How does a small protein grip a surface where greasy rings and charges sit side by side? This site on a DinB family protein from Marivirga offers aromatic side chains on helices, acidic and basic groups, and stretches of exposed backbone. A binder must cover the rings while compensating any polar group it takes away from water.

The target sequence: MKHALFYDRYVNSVTLPINDALKNQLVEIESFLSQLDDEILKFSYADGKWSLKEVLLHCLDVERIMMVRALMISRGESTNLPGFDENAYVEKLESGDITLAQIKSDFKYLRQSNISLLAMTPAEILDKIGEMDNKEVSVASLWFIIVGHWNHHLMIINERYMNQK

The starting minibinder, 65 residues long: MKRDILEATKEERAEWLAVLESYGDDMSAKQFRSVFDEFLEKFGLTPTPGKKWTHQRFYDLLAEN

Modelled complex:
């Protein structure tokens, strides 16, 4: 697998085969979201930190973006795919009217779509190398990043948002 | 004329990688901006014109050999 050094933090957290990792995490995240209500979504554990709602919407953005990148490289896209500024995306996000029910629905459909897309992807395509944000990336790495990025934020959520002392 | 941020030495980058990592996995946008600007000030560097620096891009700069 090939990816920028920053993404080692996400890729290295994924210990299952990628198909199983995506499917198991669907169940894990649906179970987690079922424990929430709209009130805790407003919570931020410190000044300048994202609300729980913003963290979840950021995770959805990243999964969607990495899926699009994985698709484009799988289809032979050879150009440098753009990076994105996650803080700017969250700042532009007008999340006030977005509900927990909408977040649950979006995650379910997004993850199911990604599981379907990966199932239609030949194994040799996972080794294809593209470029994003001026760094080489394999298709396989993008799928691992989807799971690992969620792992990262779920850990932070559990430690900082769900522990309200 | 200040040096470009890409001309930062291996020693300067290693020092600041440790600083960046000290914020753990939950660095805010405000914290990142402060750490990035302090790097530039401390080592007399300027950002590459037209390049937007994010946490990921800065981490990769500091961590590369």
């Amino acid at each position: 697998m090939k990816h920028a050094l920053f993404y080692d933090r996400y890729v290295n957290s994924v210990t299952l085969p990628i198909n199983d990792a995506l499917k198991n995490q669907l169940v894990e995240i649906e179970s987690f979201l079922s424990q929430l209500d709209d009130e805790i979504l407003k919570f931020s554990y410190a000044d300048g930190k994202w609300s729980l709602k913003e963290v979840l919407l950021h995770c959805l953005d990243v999964e969607r973006i990495m899926m699009v990148r994985a698709l484009m490289i799988s289809r032979g896209e050879s150009t440098n795919l753009p990076g994105f500024d996650e803080n700017a995306y969250v700042e532009k996000l007008e999340s006030g009217d977005i509900t927990l029910a909408q977040i649950k629905s979006d995650f379910k459909y997004l993850r199911q779509s990604n599981i379907s897309l990966l199932a239609m992807t030949p194994a040799e395509i996972l080794d294809k190398i593209g470029e994003m944000d001026n760094k080489e990336v394999s298709v396989a790495s993008l799928w691992f990043i989807i799971v690992g990025h969620w792992n990262h934020h779920l850990m932070i959520i559990n430690e900082r948002y769900m522990n309200q002392k | 004329m200040k040096r470009d941020i890409l001309e930062a030495t291996k020693e300067e980058r290693a020092e600041w990688l440790a600083v960046l990592e000290s914020y753990g996995d939950d660095m805010s946008a405000k914290q990142f901006r402060s750490v990035f600007d302090e790097f530039l000030e401390k080592f007399g560097l300027t950002p590459t014109p037209g390049k937007k620096w994010t946490h990921q891009r800065f981490y990769d700069l500091l961590a590369e050999n």

Nothing here is measured in a laboratory: structures and outcomes alike are computed. Each step edits the binder and is compared with the reference, the best design up to that point, which is replaced only when a variant beats it.

In the starting binder, Asp25 lies against target His152, Ala29 against target Asn87, and Lys52 forms a salt bridge with target Asp85. Is D25W/A29H/K52Y predicted to be enhancing, neutral or detrimental? Detrimental. The model cannot place this variant with confidence. Three rings arrive and two charges leave together, so the cause cannot be narrowed down.

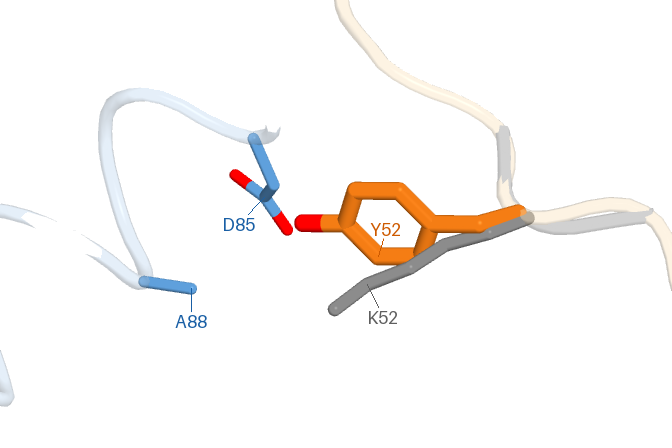
K52Y near target Asp85 and Ala88, with the variant overlaid on the earlier pose, the old side chain gray, the new one orange and target residues blue. Each close-up shows one of several predicted models, with close polar atoms joined by dashes; a bond that most other predictions lack is treated as absent in the text.

Binder Asp60 hydrogen-bonds to the backbone of target Leu5 and Phe6, while Ala29 meets target Asn87. Should we expect A29H/D60L to boost binding? No, expect a decline. Again no reliable arrangement emerges. Leucine's side chain cannot make those hydrogen bonds, and histidine may crowd the alanine's place; either could be responsible.

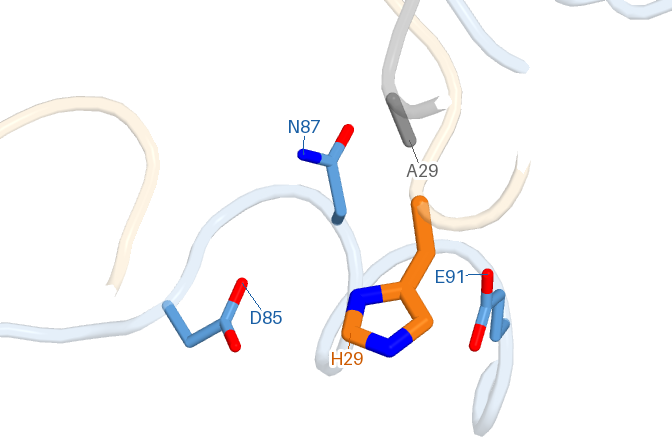
A29H beside target Asp85, Asn87 and Glu91.

Binder Asp26 bonds to target Tyr45, Lys49 and Arg160, Tyr59 covers target Leu5 and Phe6, and Glu64 grazes target Leu5 and Lys135. Is D26M/Y59R/E64K favourable or unfavourable in the prediction? Unfavourable. The docking becomes uncertain, perhaps because a polar anchor and an aromatic contact go at once.

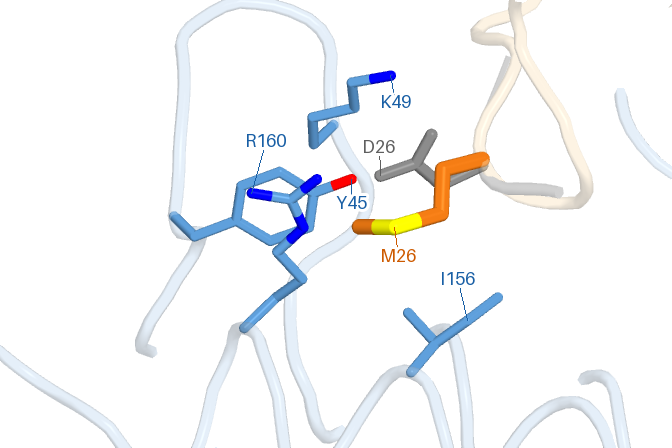
D26M overlaid on the earlier pose, near target Tyr45, Lys49 and Arg160.

Binder Lys51 has no lasting contact with the target, and Gln56 rests on target Phe6. Does K51V/Q56E leave predicted binding unchanged? No, it rises sharply, and this variant becomes the reference. Glu56 touches both Phe6 and Tyr7 of the target and hydrogen-bonds to Tyr7, despite the like charge of target Asp133 nearby. Binder Asp25 also gains a bond to target Tyr10. A carboxylate is a good acceptor for a tyrosine hydroxyl, which may explain the gain, although Val51, still making no steady contact, could help indirectly.

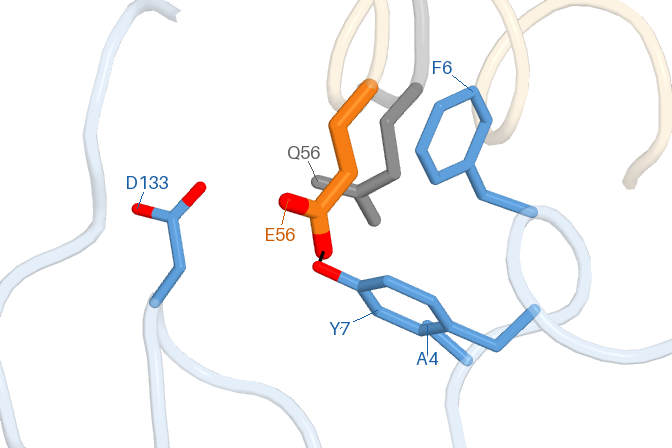
Q56E among target Phe6, Tyr7 and Asp133.

Binder Asp25 now forms a salt bridge with target Arg9 and hydrogen bonds with target Tyr10 and His152. Is the predicted effect of D25G enhancing, neutral or detrimental? Strongly detrimental. No trustworthy pose remains. Glycine removes every side-chain interaction here and probably loosens the loop as well.

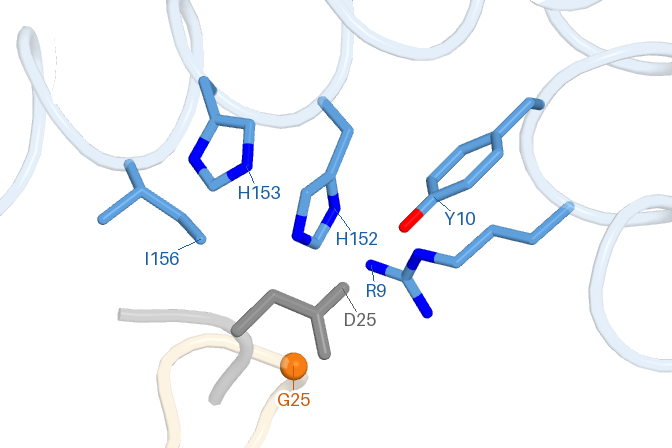
D25G near target Arg9, Tyr10 and His152.

D25Q replaces the same aspartate, partner to target Arg9, Tyr10 and His152, with a longer, neutral amide. Should we expect a boost? No, expect a decline, though a milder one than with glycine. Gln25 keeps the hydrogen bonds to Tyr10 and His152 and leans on target Phe6 and Arg9, but the salt bridge is gone. The negative charge seems to supply something that hydrogen bonds alone do not.

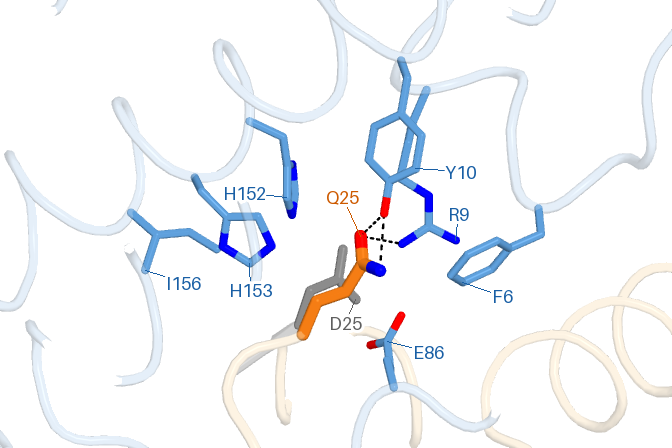
D25Q among target Phe6, Arg9, Tyr10 and His152.

Binder Asp60, in the third helix, bonds to the backbone of target Leu5 and Phe6. Is D60N favourable or unfavourable for predicted binding? Favourable, and it joins the reference. Asn60 keeps only the bond to Phe6, and binder Asp25 loses its bond to target Tyr10, so the contacts do not explain the gain. Possibly a neutral amide costs less to withdraw from water beside these hydrophobic residues.

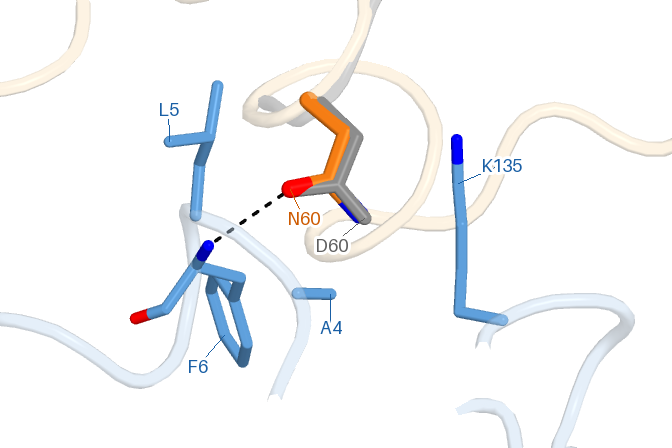
D60N beside target Leu5 and Phe6.

Binder Trp16 and Glu21, in the first helix, make no steady contact, while Gln31 lies on target Gly48 and Lys49 and hydrogen-bonds to the lysine. Does W16G/E21Q/Q31L leave predicted binding unchanged? No, it goes up, and all three edits are carried forward. Leu31 covers the same two residues without the hydrogen bond, and binder Tyr59 gains a bond to target Arg9. Leucine may suit the hydrocarbon stem of the lysine, but its share cannot be separated from that of the two edits away from the interface.

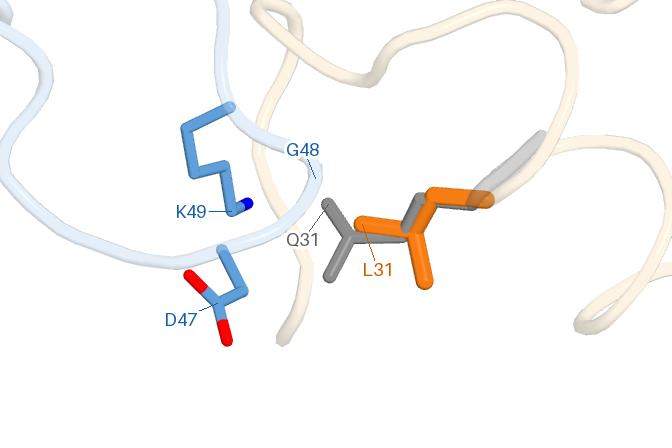
Q31L beside target Asp47, Gly48 and Lys49.

In this reference, binder Asp26 hydrogen-bonds to target Tyr45 and Tyr161, forms a salt bridge with target Lys49, and pairs its backbone with that of target Trp50. Is D26Y predicted to be enhancing, neutral or detrimental? Strongly detrimental. The model finds no convincing placement. A bulky neutral ring probably cannot stand in for a compact carboxylate surrounded by hydrogen-bond donors.

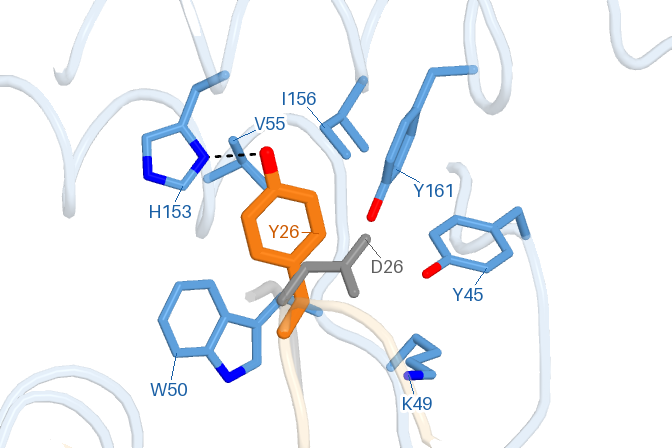
D26Y among target Tyr45, Lys49, Trp50 and Tyr161.

Binder Asp25 holds target Arg9 and His152, while Met27 bonds through its backbone to target Trp50 and Asn87. Should we expect D25Y/M27W to boost binding? No, expect a steep decline. Trp27 preserves the backbone bonds, but Tyr25 merely rests on Arg9, and binder Tyr59 loses its hold on that arginine. The missing charge fits the earlier results at position 25, though tryptophan may add to the loss.

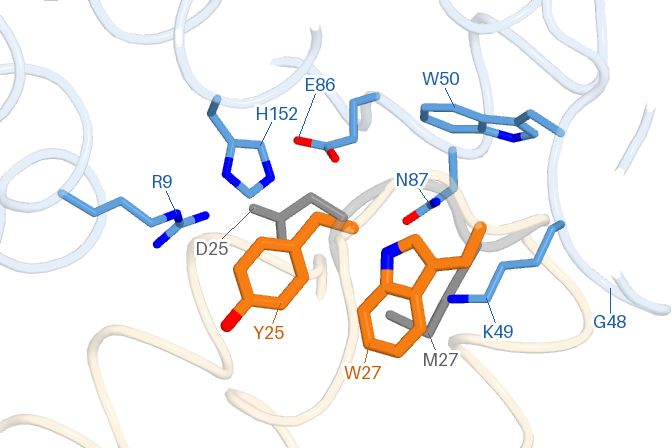
D25Y/M27W near target Arg9, Trp50, Asn87 and His152.

Beside binder Asp26 and its bonds to target Tyr45, Lys49 and Tyr161, Ser28 hydrogen-bonds to the backbone of target Gly48, and Leu31 covers target Gly48 and Lys49. Is D26A/S28N/L31T favourable or unfavourable in the prediction? Very unfavourable. Ala26 retains only its contacts with target Trp50, Asn28 loses the serine's side-chain bond, and binder Met27 loses its backbone bonds. Thr31 adds a bond to Gly48, apparently too little to repay the loss of so much of the loop's network.

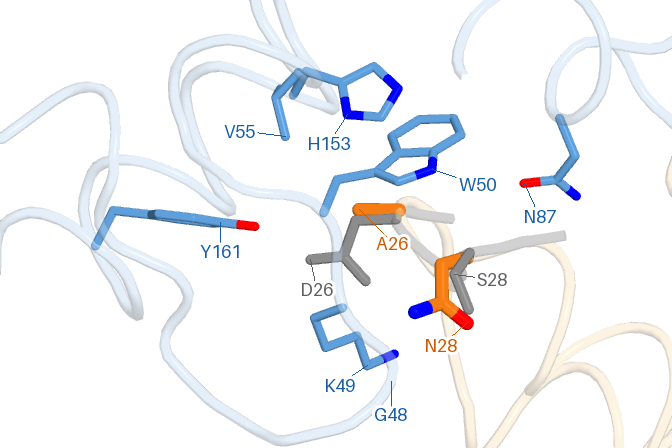
D26A/S28N near target Gly48, Lys49, Trp50 and Tyr161.

Binder Arg57 forms a salt bridge with target Asp133, and Tyr59 lies across target Phe6 and Arg9, hydrogen-bonding to the latter. Does R57G/Y59E leave predicted binding unchanged? No, it falls sharply. The complex no longer settles into a credible pose. The third helix gives up an ion pair and an aromatic surface together, and glycine may also destabilize the helix itself.

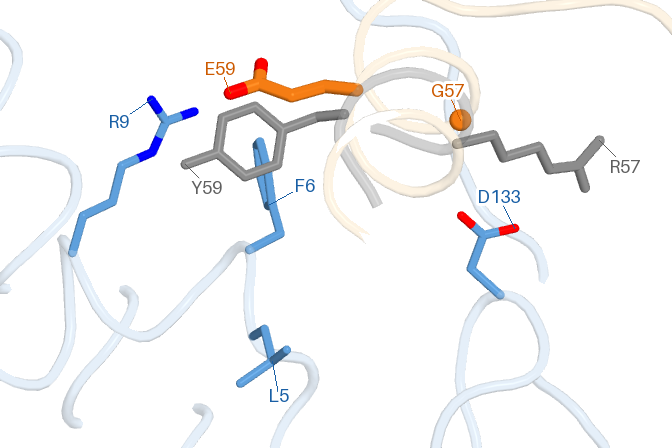
R57G/Y59E near target Phe6, Arg9 and Asp133.

Binder Leu31 sits on target Gly48 and Lys49, whereas Glu64 only brushes target Leu5 and Lys135. Is the predicted effect of L31F/E64A enhancing, neutral or detrimental? Detrimental. Phe31 touches the same pair, and Ala64 still skims Leu5. The contacts offer little explanation; the ring may fit less well, or the glutamate may have offered a weak attraction to Lys135.

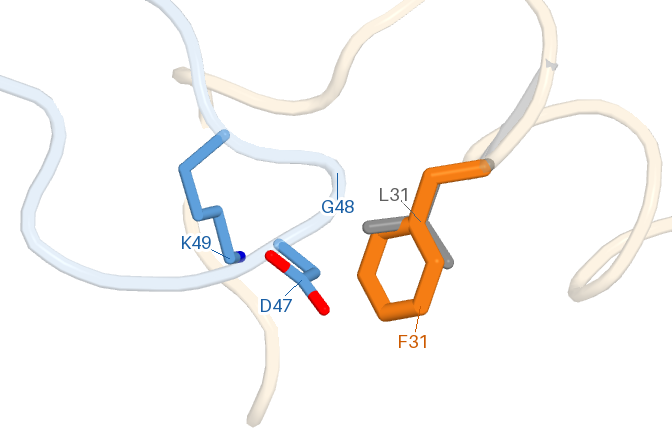
L31F beside target Asp47, Gly48 and Lys49.

Binder Ala29, at the start of the second helix, nestles against target Asn87 and Glu91. Should we expect A29R to boost binding? No, expect a large decline. Arg29 does form a salt bridge with Glu91 and reaches target Ala88. However, binder Met27 loses its bond to Asn87, Ser28 its packing against target Gly48, and Tyr59 its bond to target Arg9. The long side chain seems to unseat its neighbours, so an attractive new ion pair can cost more than it brings.

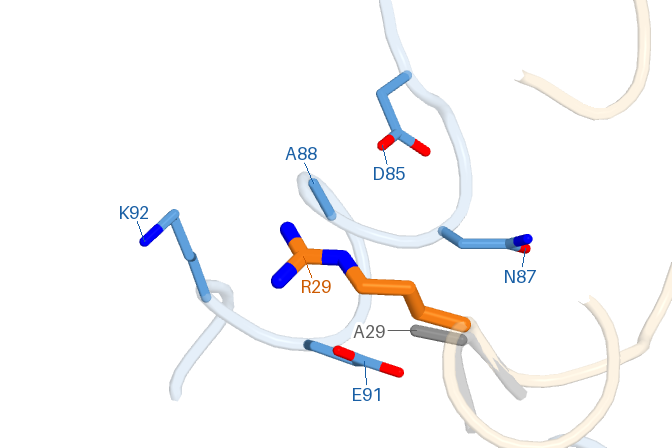
A29R among target Asn87, Ala88 and Glu91.

Binder Tyr23 makes a backbone hydrogen bond to target Lys49, Ser28 grips target Gly48, and Leu31 covers both. Is Y23F/S28N/L31E favourable or unfavourable for predicted binding? Very unfavourable. Glu31 forms a salt bridge with Lys49, but Phe23 loses steady contact and Asn28 hardly reaches the target. Binder Asp26 trades its Lys49 salt bridge for one with target Arg160 and loses its backbone pairing with target Trp50. Glu31 may compete for the lysine, or the other edits may shift the loop.

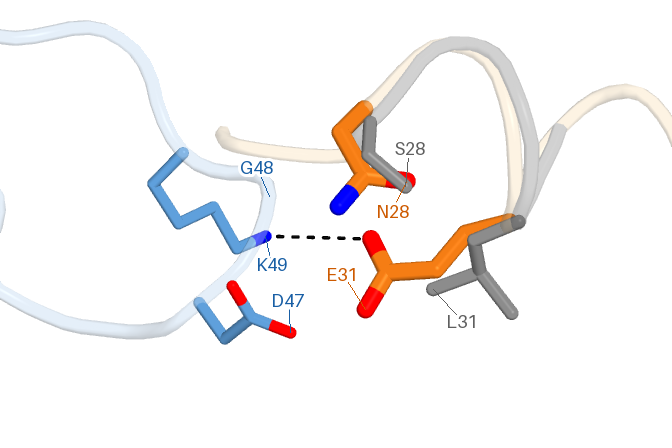
S28N/L31E near target Asp47, Gly48 and Lys49, with the old binder overlaid on the new pose.

Binder Arg57 lies against target Asp133 in a salt bridge. Does R57K, which keeps the charge, leave predicted binding unchanged? No, it goes down. Lys57 preserves the bridge, although binder Tyr59 loses its bond to target Arg9. Arginine's broader, longer-reaching charged group may position the helix better, but the local contacts do not show why.

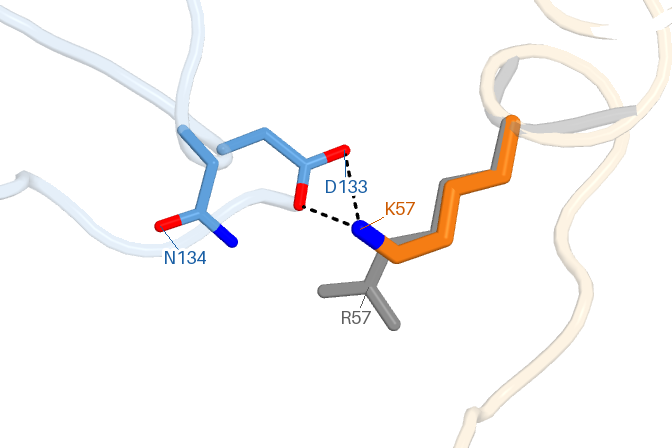
R57K beside target Asp133 and Asn134.

Binder Phe32 rests against target Asn87. Is F32Y predicted to be enhancing, neutral or detrimental? About neutral, so the reference keeps phenylalanine. Tyr32 makes the same contact, and its hydroxyl finds no partner on the target, which suggests that the shared ring does the work.

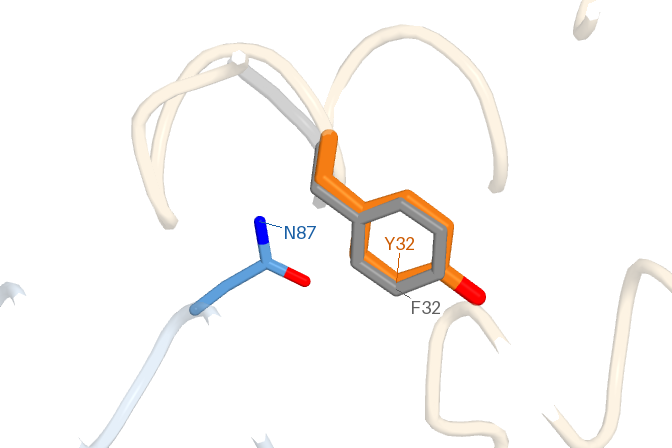
F32Y beside target Asn87.

Binder Tyr23 bonds to target Lys49, Asp26 to target Tyr45, Lys49 and Tyr161, and Glu56 to target Tyr7. Should we expect Y23F/D26G/E56K to boost binding? No, expect a severe decline. The pose becomes unreliable. Lysine might have complemented target Asp133, but two carboxylates that accept tyrosine hydrogen bonds disappear, and no single edit can be blamed.

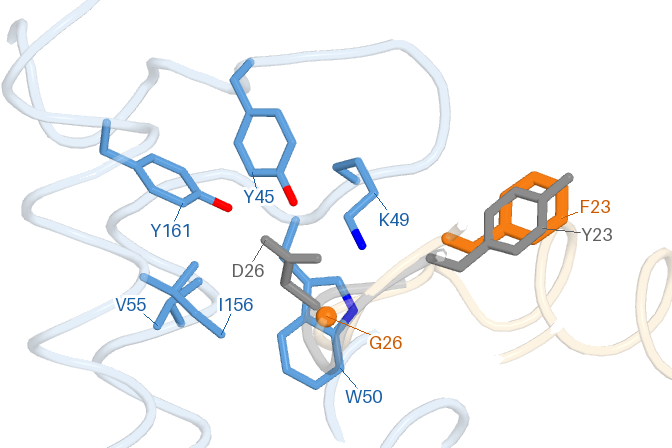
Y23F/D26G near target Tyr45, Lys49, Trp50 and Tyr161.

Binder Asp26 sits among target Tyr45, Lys49, Trp50 and Tyr161, Ala29 against target Asn87 and Glu91, and Glu56 against target Phe6 and Tyr7. Is D26V/A29K/E56A favourable or unfavourable in the prediction? Very unfavourable. The model cannot say where this variant sits. Losing both acids and enlarging position 29 are each plausible causes, in keeping with the earlier steps.

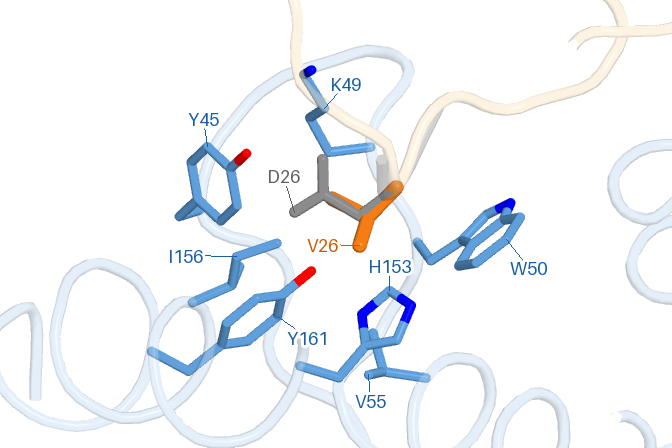
D26V among target Tyr45, Lys49, Trp50 and Tyr161.

The best design overall therefore carries W16G/E21Q/Q31L/K51V/Q56E/D60N. It has a confidently modelled interface and is predicted to bind far better than the start.

Its sequence: MKRDILEATKEERAEGLAVLQSYGDDMSAKLFRSVFDEFLEKFGLTPTPGVKWTHERFYNLLAEN

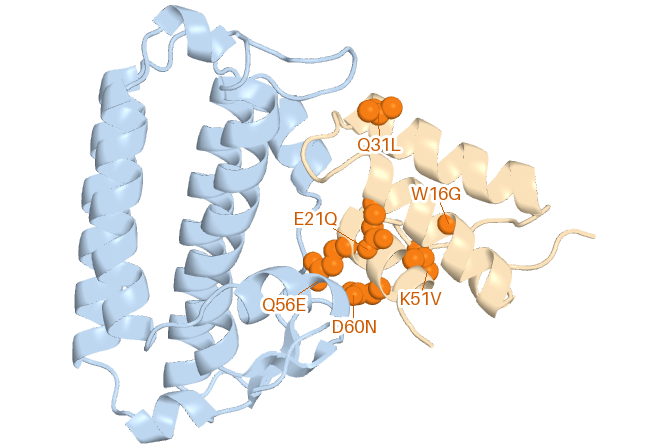
The final complex, with the target pale blue, the binder pale orange and the side chains that differ from the start as orange spheres.

What, then, does this target want from a binder? The predictions favour a loop with two short acids: Asp25 facing target Arg9 and His152, and Asp26 among target Tyr45, Lys49 and Tyr161. Every variant that replaces either one fares worse. The backbone of binder residues 26 to 28 bonds to target Gly48, Trp50 and Asn87, with small Ser28 and Ala29 apparently letting it sit close. Leucine at 31 covers target Gly48 and Lys49, and either phenylalanine or tyrosine serves at 32.

Along the binder's third helix, the predictions favour arginine at 57 for target Asp133 and a neutral amide at 60 for the backbone of target Phe6. They also support Glu56 toward target Tyr7, Tyr59 over target Phe6 and Arg9, and Lys52 beside target Asp85, though these are only ever changed alongside other edits. They argue against removing the loop's charges, adding bulk at 29, and pursuing a new salt bridge at the expense of the hydrogen bonds already in place.